Questions at the interface of a nanobody and a DUF386 domain protein

Target, a DUF386 domain-containing protein from a Christensenellaceae bacterium: MIIDKIERLNCYRSALPGFDKAMFAHDKRGVELVEALQAQGFEVRDKGYDTREDSNRKFEEHFHTVDVMICLEGEEIIHMCPAENLEARESLPDGNDGRKLLGEPQGLPLHLKAGHFVAFFPGEAHMVGGRVQGKKGYVHKLVVKVDLNRNINPGCPCTADCVRHGTCSECVVWHRQPHNSLPFCLREKGKMLIERELKARQG
Starting nanobody (VHH): EVQLVESGGGLVQTGDSLRLSCAASGSDFDEYTVAWFRQAPGKQRELVARVDNRGVTGYADFAKVRFTISRDTAKQTVYLQMSSLRPEDTAVYYCAVNGVFDDYWGQGTQVTVSS

Co-folded model of the target and the binder:
Amino acid sequence: MIIDKIERLNCYRSALPGFDKAMFAHDKRGVELVEALQAQGFEVRDKGYDTREDSNRKFEEHFHTVDVMICLEGEEIIHMCPAENLEARESLPDGNDGRKLLGEPQGLPLHLKAGHFVAFFPGEAHMVGGRVQGKKGYVHKLVVKVDLNRNINPGCPCTADCVRHGTCSECVVWHRQPHNSLPFCLREKGKMLIERELKARQG
Amino acid sequence: EVQLVESGGGLVQTGDSLRLSCAASGSDFDEYTVAWFRQAPGKQRELVARVDNRGVTGYADFAKVRFTISRDTAKQTVYLQMSSLRPEDTAVYYCAVNGVFDDYWGQGTQVTVSS
């Protein structure tokens, strides 16, 4: 979990793939900021709501997505808990990455306020929308979905059902040790290059 | 749980107007930001317009002049009034709800603008 001022986001660029380009648009706000982030390939949620009492105790986690929450207006309390300490519930709707979890808030609450951001990594369950000192307030924030699988090769030809599908660097390391074997796509790589070269020379 | 139903799409000519509707069923519609997105073939889904629970609106650059988002709390419906339609506006238009805890999408409505 990272929490800091928005102007310090570039300090964390190594943990947030591709996010350094978006942060140079510092004078953008609202829809203009959403457009700039989407132009960099990020999925963005624009949220405006009133804070609520912490009565439902429902958390959310993601499996391969970092939630970067950029607070533009207002303030809220967010509870964070390691997902392993919570009881898993339903998957998120519409094929979104993650699940709901149920349990009691643990540790100190996070205070997210305008001009600040928080980043929640996979396994960091979070419950948003809490009132600051019991006072109802309005929050306007952007939630940027930073997919840690962003460099997935969509052309991966492998038919195996494995957790490394399309994650070429991890796949190569796994095949190297201890099996001394080639990933499926490397067996086909030379054929694809030859076919492309022959096609290009005929034109 | 919120269910969203878009309607009002169709085939129109360049320069025509259309009004899209997003009807919501379920609790807490008044507590949500509602947005219209569109997706043309082979392109990424892009924001068109949004309206929050206070009635504050925002528009993408291409929509600022030609499109108007509005909200009818009594009917639990959000509208997208599109005018001066162009062939590049051809897309599936999606309604989305971005709530405190949950994000939901409608199934989409097709808008086709012929020259």

Residue numbers simply count along each chain, so they do not follow the usual antibody schemes. All the structures here, and every gain, loss or absence of change, are computed estimates, not measurements.

Look first at the site. The target offers a strand running from V44 to D50, with charged side chains at R45, D46, K47 and D50. Beside it lie a helix carrying V31, V34 and E35, and loops carrying R52, R57, V128 and G129. In the starting model, the binder's E31 pairs with the target's R52, its R50 with D46, its D102 with K100, and its D103 with R45 and K47. This starting nanobody is our first template.

Take G58S + F101S + D103W. In the template, G58 only grazes the target's V31, F101 makes a backbone hydrogen bond to K100, and D103 forms salt bridges with R45 and K47. How does this design alter the way the binder recognises the target?

Prediction: recognition worsens greatly, and the template stays. The model finds no dependable placement for the new side chains, so there are no new contacts to read. One likely factor is that tryptophan cannot supply the negative charge that D103 sets against R45 and K47, though three mutations arrive together and the blame cannot be divided.

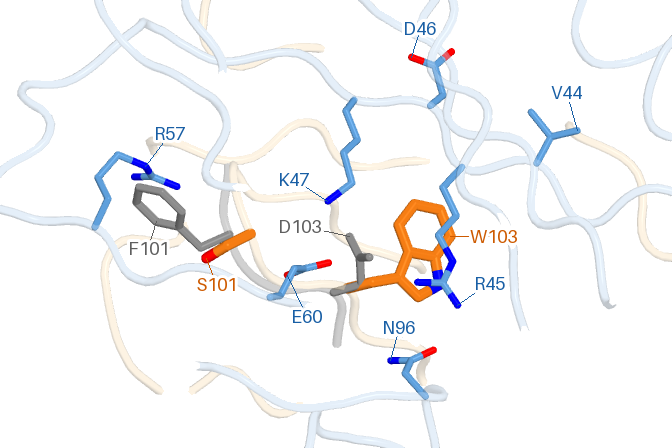
D103W and F101S near the target's R45, K47 and E60, with the old side chains in gray, the new ones in orange and the target's residues in blue. Each close-up shows one of several predicted models, with close polar atoms joined by dashes; the description keeps to bonds found in a majority of the models.

Now G99T + F101N. Both old residues hold the target through their backbones, G99 to K47 and F101 to K100. Is this design expected to be affinity-enhancing or affinity-reducing?

Prediction: expected to be enhancing, and it becomes the template. Both backbone bonds survive. The N101 side chain adds hydrogen bonds to the backbone of the target's N56 and K58, and the binder's Y32 now meets Y49 and R52. A polar amide plausibly suits exposed backbone better than phenylalanine does, but T99 came along too, so the credit is shared.

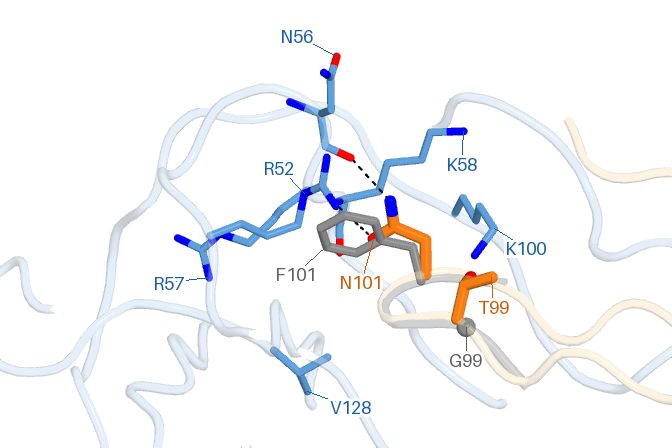
F101N and G99T beside the target's N56, K58 and K100.

Next, G58Y + Y59F + V100L. G58 and Y59 make only marginal contact with V31, while V100 packs against Y49 and V128. Is this design likely to make the binder stickier toward the target?

Prediction: no, likely less sticky, so the template stays. Y58 comes only marginally near E73, F59 finds nothing steady, and L100 trades V128 for R52. Elsewhere, Y32 loses Y49 and L47 loses V34. The larger side chains seem to bring too little new contact to offset those losses, and the model cannot say which mutation matters most.

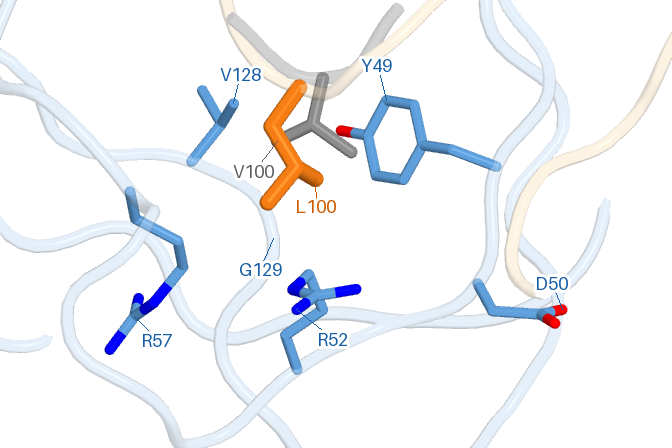
V100L near the target's Y49, R52 and V128.

Stay in the same loop with N98H + T99I + V100F. N98 packs on D46 and K47, and its side chain hydrogen-bonds to the backbone of D46. T99 makes a backbone bond to K47, and V100 touches Y49 and V128. How does this design alter the way the binder recognises the target?

Prediction: recognition improves, and this is the new template. H98 keeps only K47, and I99 packs on Y49. F100 covers Y49, R52, V128 and G129 and makes a backbone bond to K47. The broad aromatic ring probably helps by covering more surface than valine, although the three mutations were not tested apart.

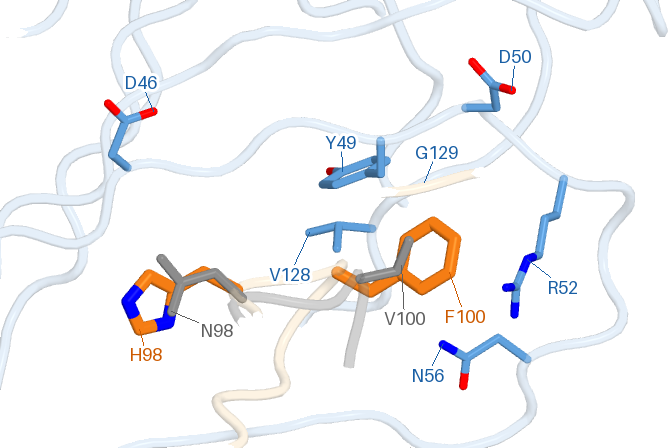
V100F and N98H around the target's D46, Y49, R52 and V128.

Consider D52F + I99K. D52 hydrogen-bonds to Y138 and packs against it, and I99 packs on Y49. Is this design expected to be affinity-enhancing or affinity-reducing?

Prediction: expected to be strongly enhancing, and it takes over as the template. F52 lies against D46, K47, G48 and H140, while K99 has no lasting contact. The binder also shifts on the target, losing a salt bridge between its D28 and R52 and gaining contact between its Q44 and G41. A large nonpolar ring plausibly covers this patch better than a small charged group, but the shift and the second mutation blur the cause.

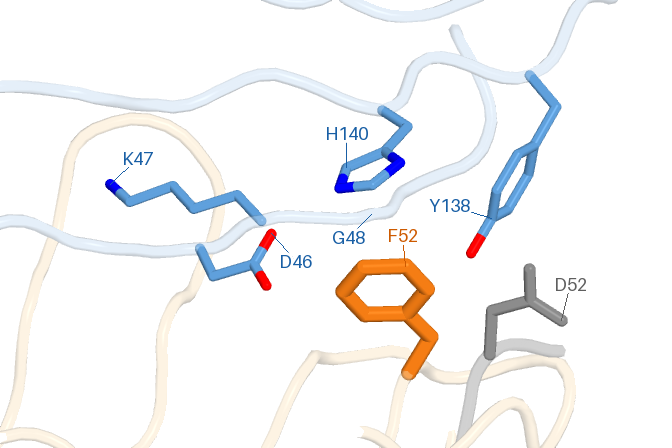
D52F over the target's D46, K47, G48 and H140.

What if that ring is replaced, in F52H + G58F? F52 covers D46, K47, G48 and H140; G58 still only grazes V31. Is this design likely to make the binder stickier toward the target?

Prediction: no, likely far less sticky; the template holds. No reliable placement emerges, so the contacts cannot explain the drop. Histidine is smaller and more polar than phenylalanine, which may cost coverage, and a bulky residue at 58 may add trouble of its own.

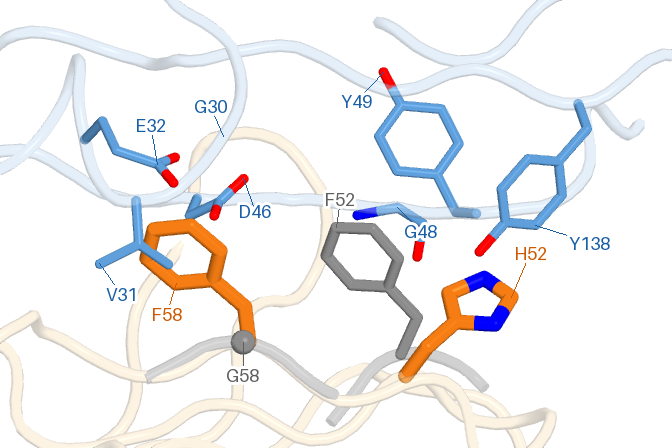
F52H and G58F laid onto the earlier design's pose, near the target's V31, D46, G48 and Y138.

Try T33Y + F100L. The T33 side chain hydrogen-bonds to the backbone of G48. F100 packs on Y49, R52, R57, V128 and G129, with a backbone bond to K47. How does this design alter the way the binder recognises the target?

Prediction: recognition worsens greatly, and the template is kept. Again the model gives no arrangement to trust. Tyrosine is much bulkier than threonine and may not fit where T33 sits close to G48, but the loss of the F100 ring could matter as much.

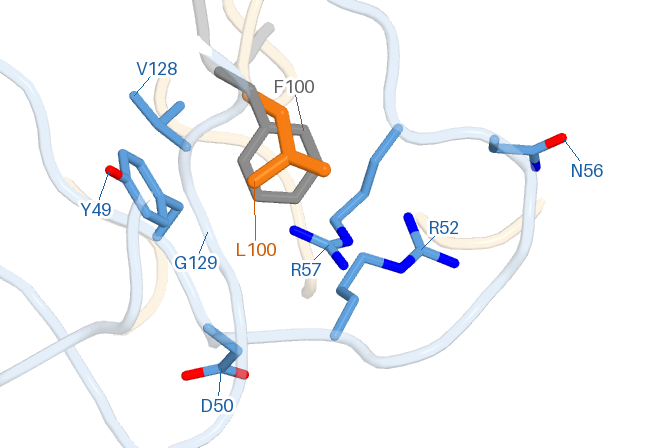
F100L near the target's Y49, R52, R57 and V128.

Then Y32R + F52D. Y32 has no steady contact in this template, whereas F52 covers D46, K47, G48 and H140. Is this design expected to be affinity-enhancing or affinity-reducing?

Prediction: expected to be strongly reducing, so the template stays. R32 only brushes G48, and D52 returns to Y138 alone. The binder's R54 gains a salt bridge with E73, while its R45 loses one with E43. Since Y32 had little to lose, the missing coverage at 52 is a reasonable suspect, though not an isolated one.

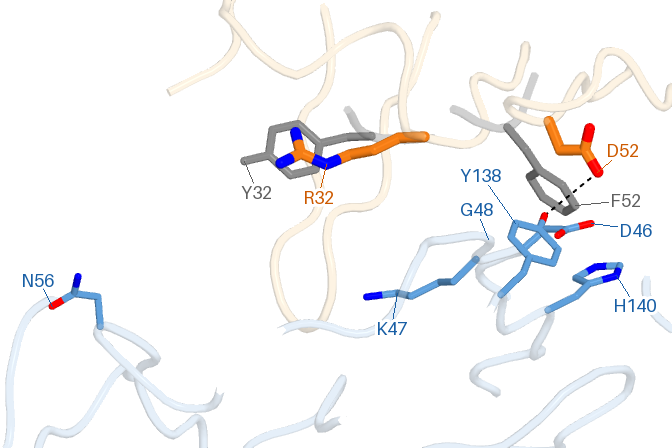
F52D and Y32R by the target's K47, G48, Y138 and H140.

Now F52Y + R54S + F100L. F52 and F100 touch the target as before, and R54 packs on Y138 and forms a salt bridge with D50. Is this design likely to make the binder stickier toward the target?

Prediction: no, likely far less sticky, and the template remains. The pose moves. Y52 packs on G48, Y49, D50 and Y138, S54 is left with a marginal touch on D50, and L100 loses V128 and the backbone bond to K47. Serine has no charge to pair with D50, a probable part of the loss among three mutations.

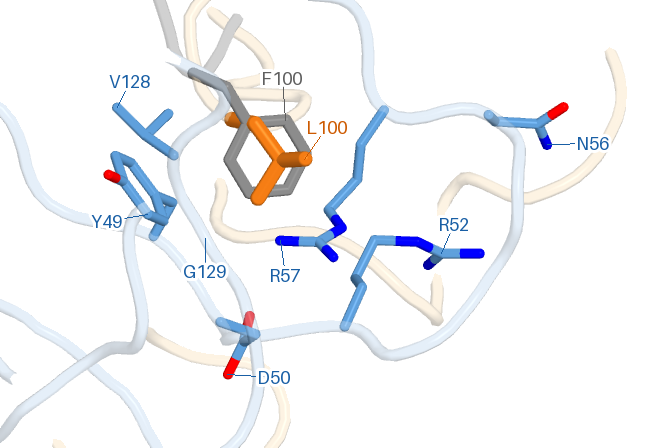
F100L beside the target's Y49, R52, R57 and G129.

Consider F52Y + D102Q. F52 covers its usual patch; D102 forms a salt bridge with K100, despite sitting near the like-charged E60. How does this design alter the way the binder recognises the target?

Prediction: recognition worsens greatly, and the template is unchanged. The model offers no trustworthy pose. Neutral glutamine would ease the tension with E60 but cannot form the salt bridge with K100, which may be the greater cost; F52Y may contribute as well.

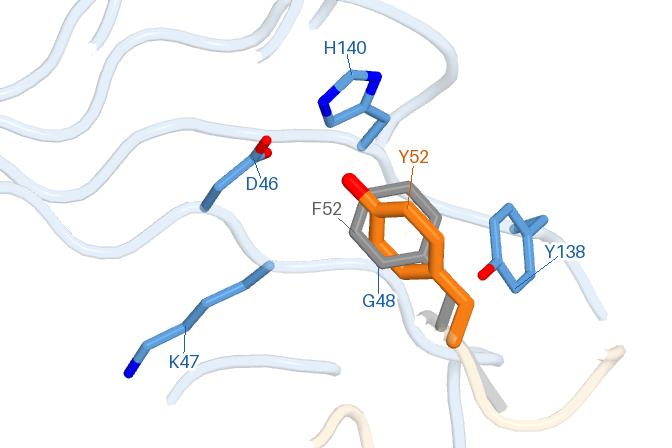
F52Y laid onto the earlier design's pose, near the target's D46, K47, Y138 and H140.

What of R54Y + F100V? R54 pairs with D50 and packs on Y138, and F100 spreads over Y49, R52, R57, V128 and G129. Is this design expected to be affinity-enhancing or affinity-reducing?

Prediction: expected to be strongly reducing; the template stands. Y54 keeps Y138 but not the salt bridge, and V100 keeps only Y49 and V128. Y32 gains a hydrogen bond to R52, while N53 loses D50 and K64 loses its salt bridge with E32. Lost charge pairing and a smaller side chain both fit the result, and neither can be singled out.

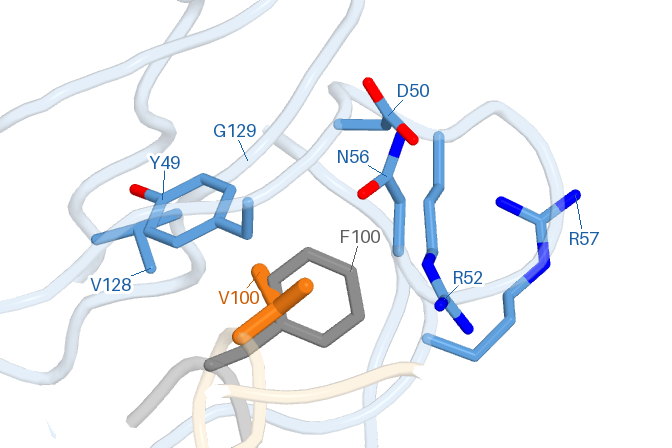
F100V among the target's Y49, R52, R57 and V128.

Next, F52D + H98N + N101F. F52 covers its patch, and H98 packs on R45 and K47. N101 packs on E60 and V128, and its side chain hydrogen-bonds to the backbone of H126. Is this design likely to make the binder stickier toward the target?

Prediction: no, likely far less sticky, and the template is retained. D52 goes back to Y138, N98 keeps only K47, and F101 packs on R57 with a backbone bond to K100. Phenylalanine's side chain cannot replace the hydrogen bond N101 made, one likely loss among several.

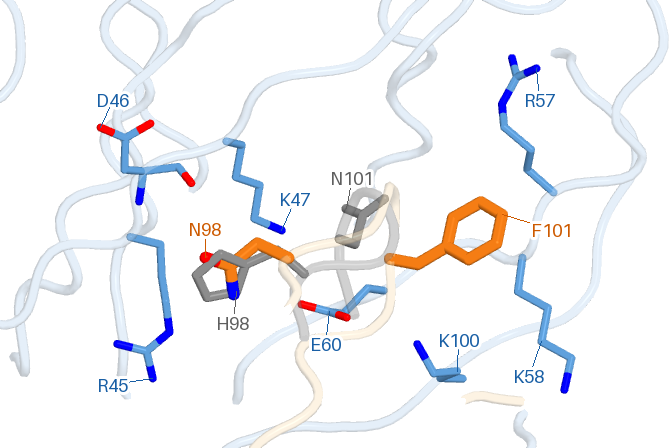
N101F and H98N near the target's R45, K47, R57 and E60.

Take N53I + Y104L. N53 hydrogen-bonds to D50 and Y138; Y104 packs on P93 and hydrogen-bonds to K100. How does this design alter the way the binder recognises the target?

Prediction: recognition worsens greatly, so the template stays. No dependable pose appears. Isoleucine and leucine side chains cannot hydrogen-bond, so polar partners on both sides of the interface are probably left unsatisfied.

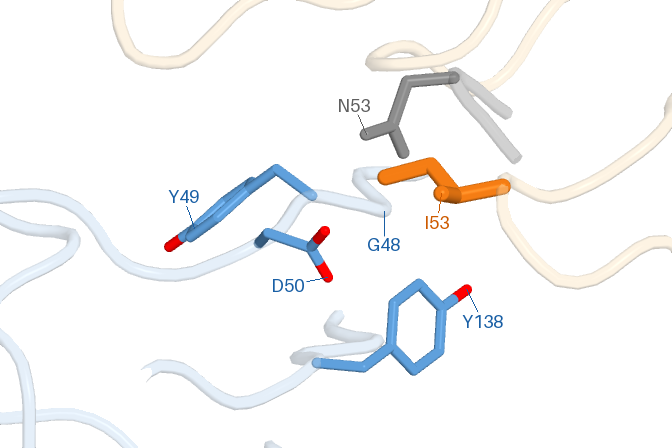
N53I near the target's G48, D50 and Y138.

Then F100Y + D103R. F100 covers Y49, R52, R57, V128 and G129. D103 forms salt bridges with R45 and K47, and its backbone bonds to N96. Is this design expected to be affinity-enhancing or affinity-reducing?

Prediction: expected to be strongly reducing, and the template is kept. The model settles on no reliable contacts. Arginine would set a positive charge against the positive R45 and K47, so repulsion is a likely cause, but the effect of F100Y is not separated.

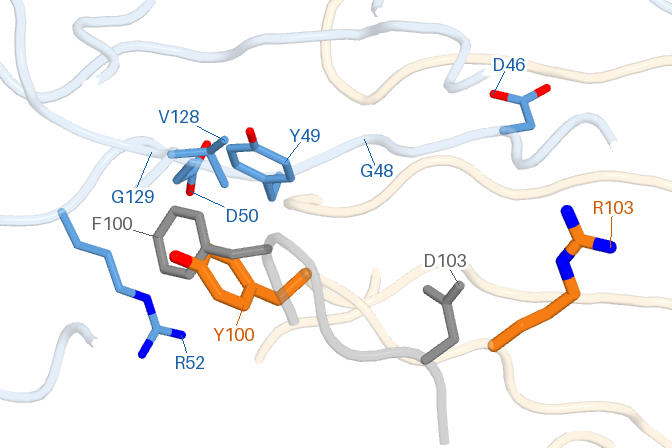
F100Y and D103R with the target's Y49, R52, V128 and G129.

Finally, F52N + D102W. F52 lies on D46, K47, G48 and H140, and D102 pairs with K100. Is this design likely to make the binder stickier toward the target?

Prediction: no, likely far less sticky; the template stays. No trustworthy pose is found. Asparagine is smaller and more polar than phenylalanine, and tryptophan carries no charge for K100, so either change could plausibly hurt.

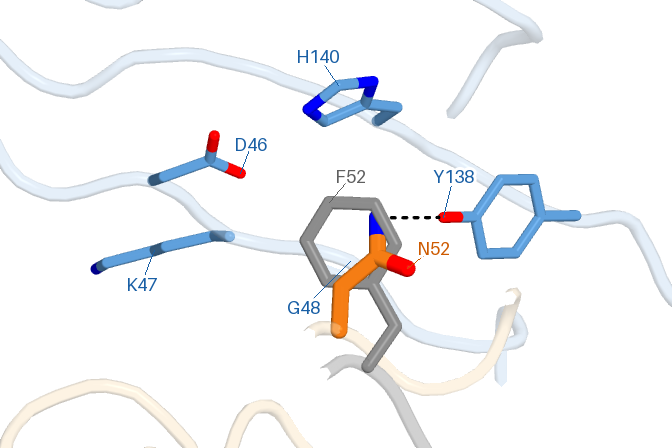
F52N near the target's D46, K47, G48 and H140.

The best design overall is therefore the one that came from D52F + I99K, built on the two earlier gains. It is predicted to be far better than the start, with a confidently modelled interface.

Final design: EVQLVESGGGLVQTGDSLRLSCAASGSDFDEYTVAWFRQAPGKQRELVARVFNRGVTGYADFAKVRFTISRDTAKQTVYLQMSSLRPEDTAVYYCAVHKFNDDYWGQGTQVTVSS

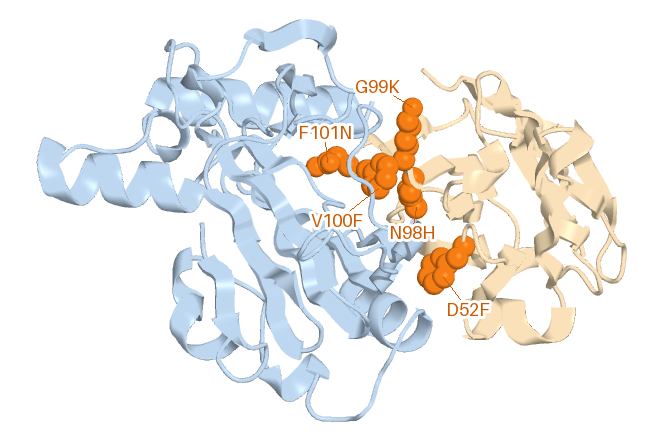
The whole final complex, target in pale blue and binder in pale orange, with the side chains that differ from the start as orange spheres.

What does this target want from a binder? The predictions favor a large aromatic at position 52, against D46, K47, G48 and H140. Phenylalanine is the best choice seen there; tyrosine, histidine, aspartate and asparagine all appear in losing designs, though always with a partner mutation. Position 100 also favors phenylalanine, over Y49, R52, R57, V128 and G129. Leucine, valine and tyrosine do worse there, again never alone.

Charge must match. Keep acids at 102 and 103 to face K100 and to face R45 and K47, and keep R54 for D50. R50 with D46 and E31 with R52 look sensible to keep too, although neither was varied. Small polar side chains seem to suit T33 by G48, N53 by D50 and Y138, and N101 by E60, V128 and the backbone of H126. Position 99 looks more tolerant: glycine gave way to threonine, isoleucine and then lysine in successively better designs, and the final lysine has no steady contact.

Avoid putting positive charge opposite R45 and K47, trading acids for neutral residues opposite the target's basic side chains, and shrinking the aromatics at 52 and 100. Be wary of replacing G58, since serine, tyrosine and phenylalanine there all came in losing designs. Most of these lessons rest on mutations tested together, so single changes would be the clearest next test.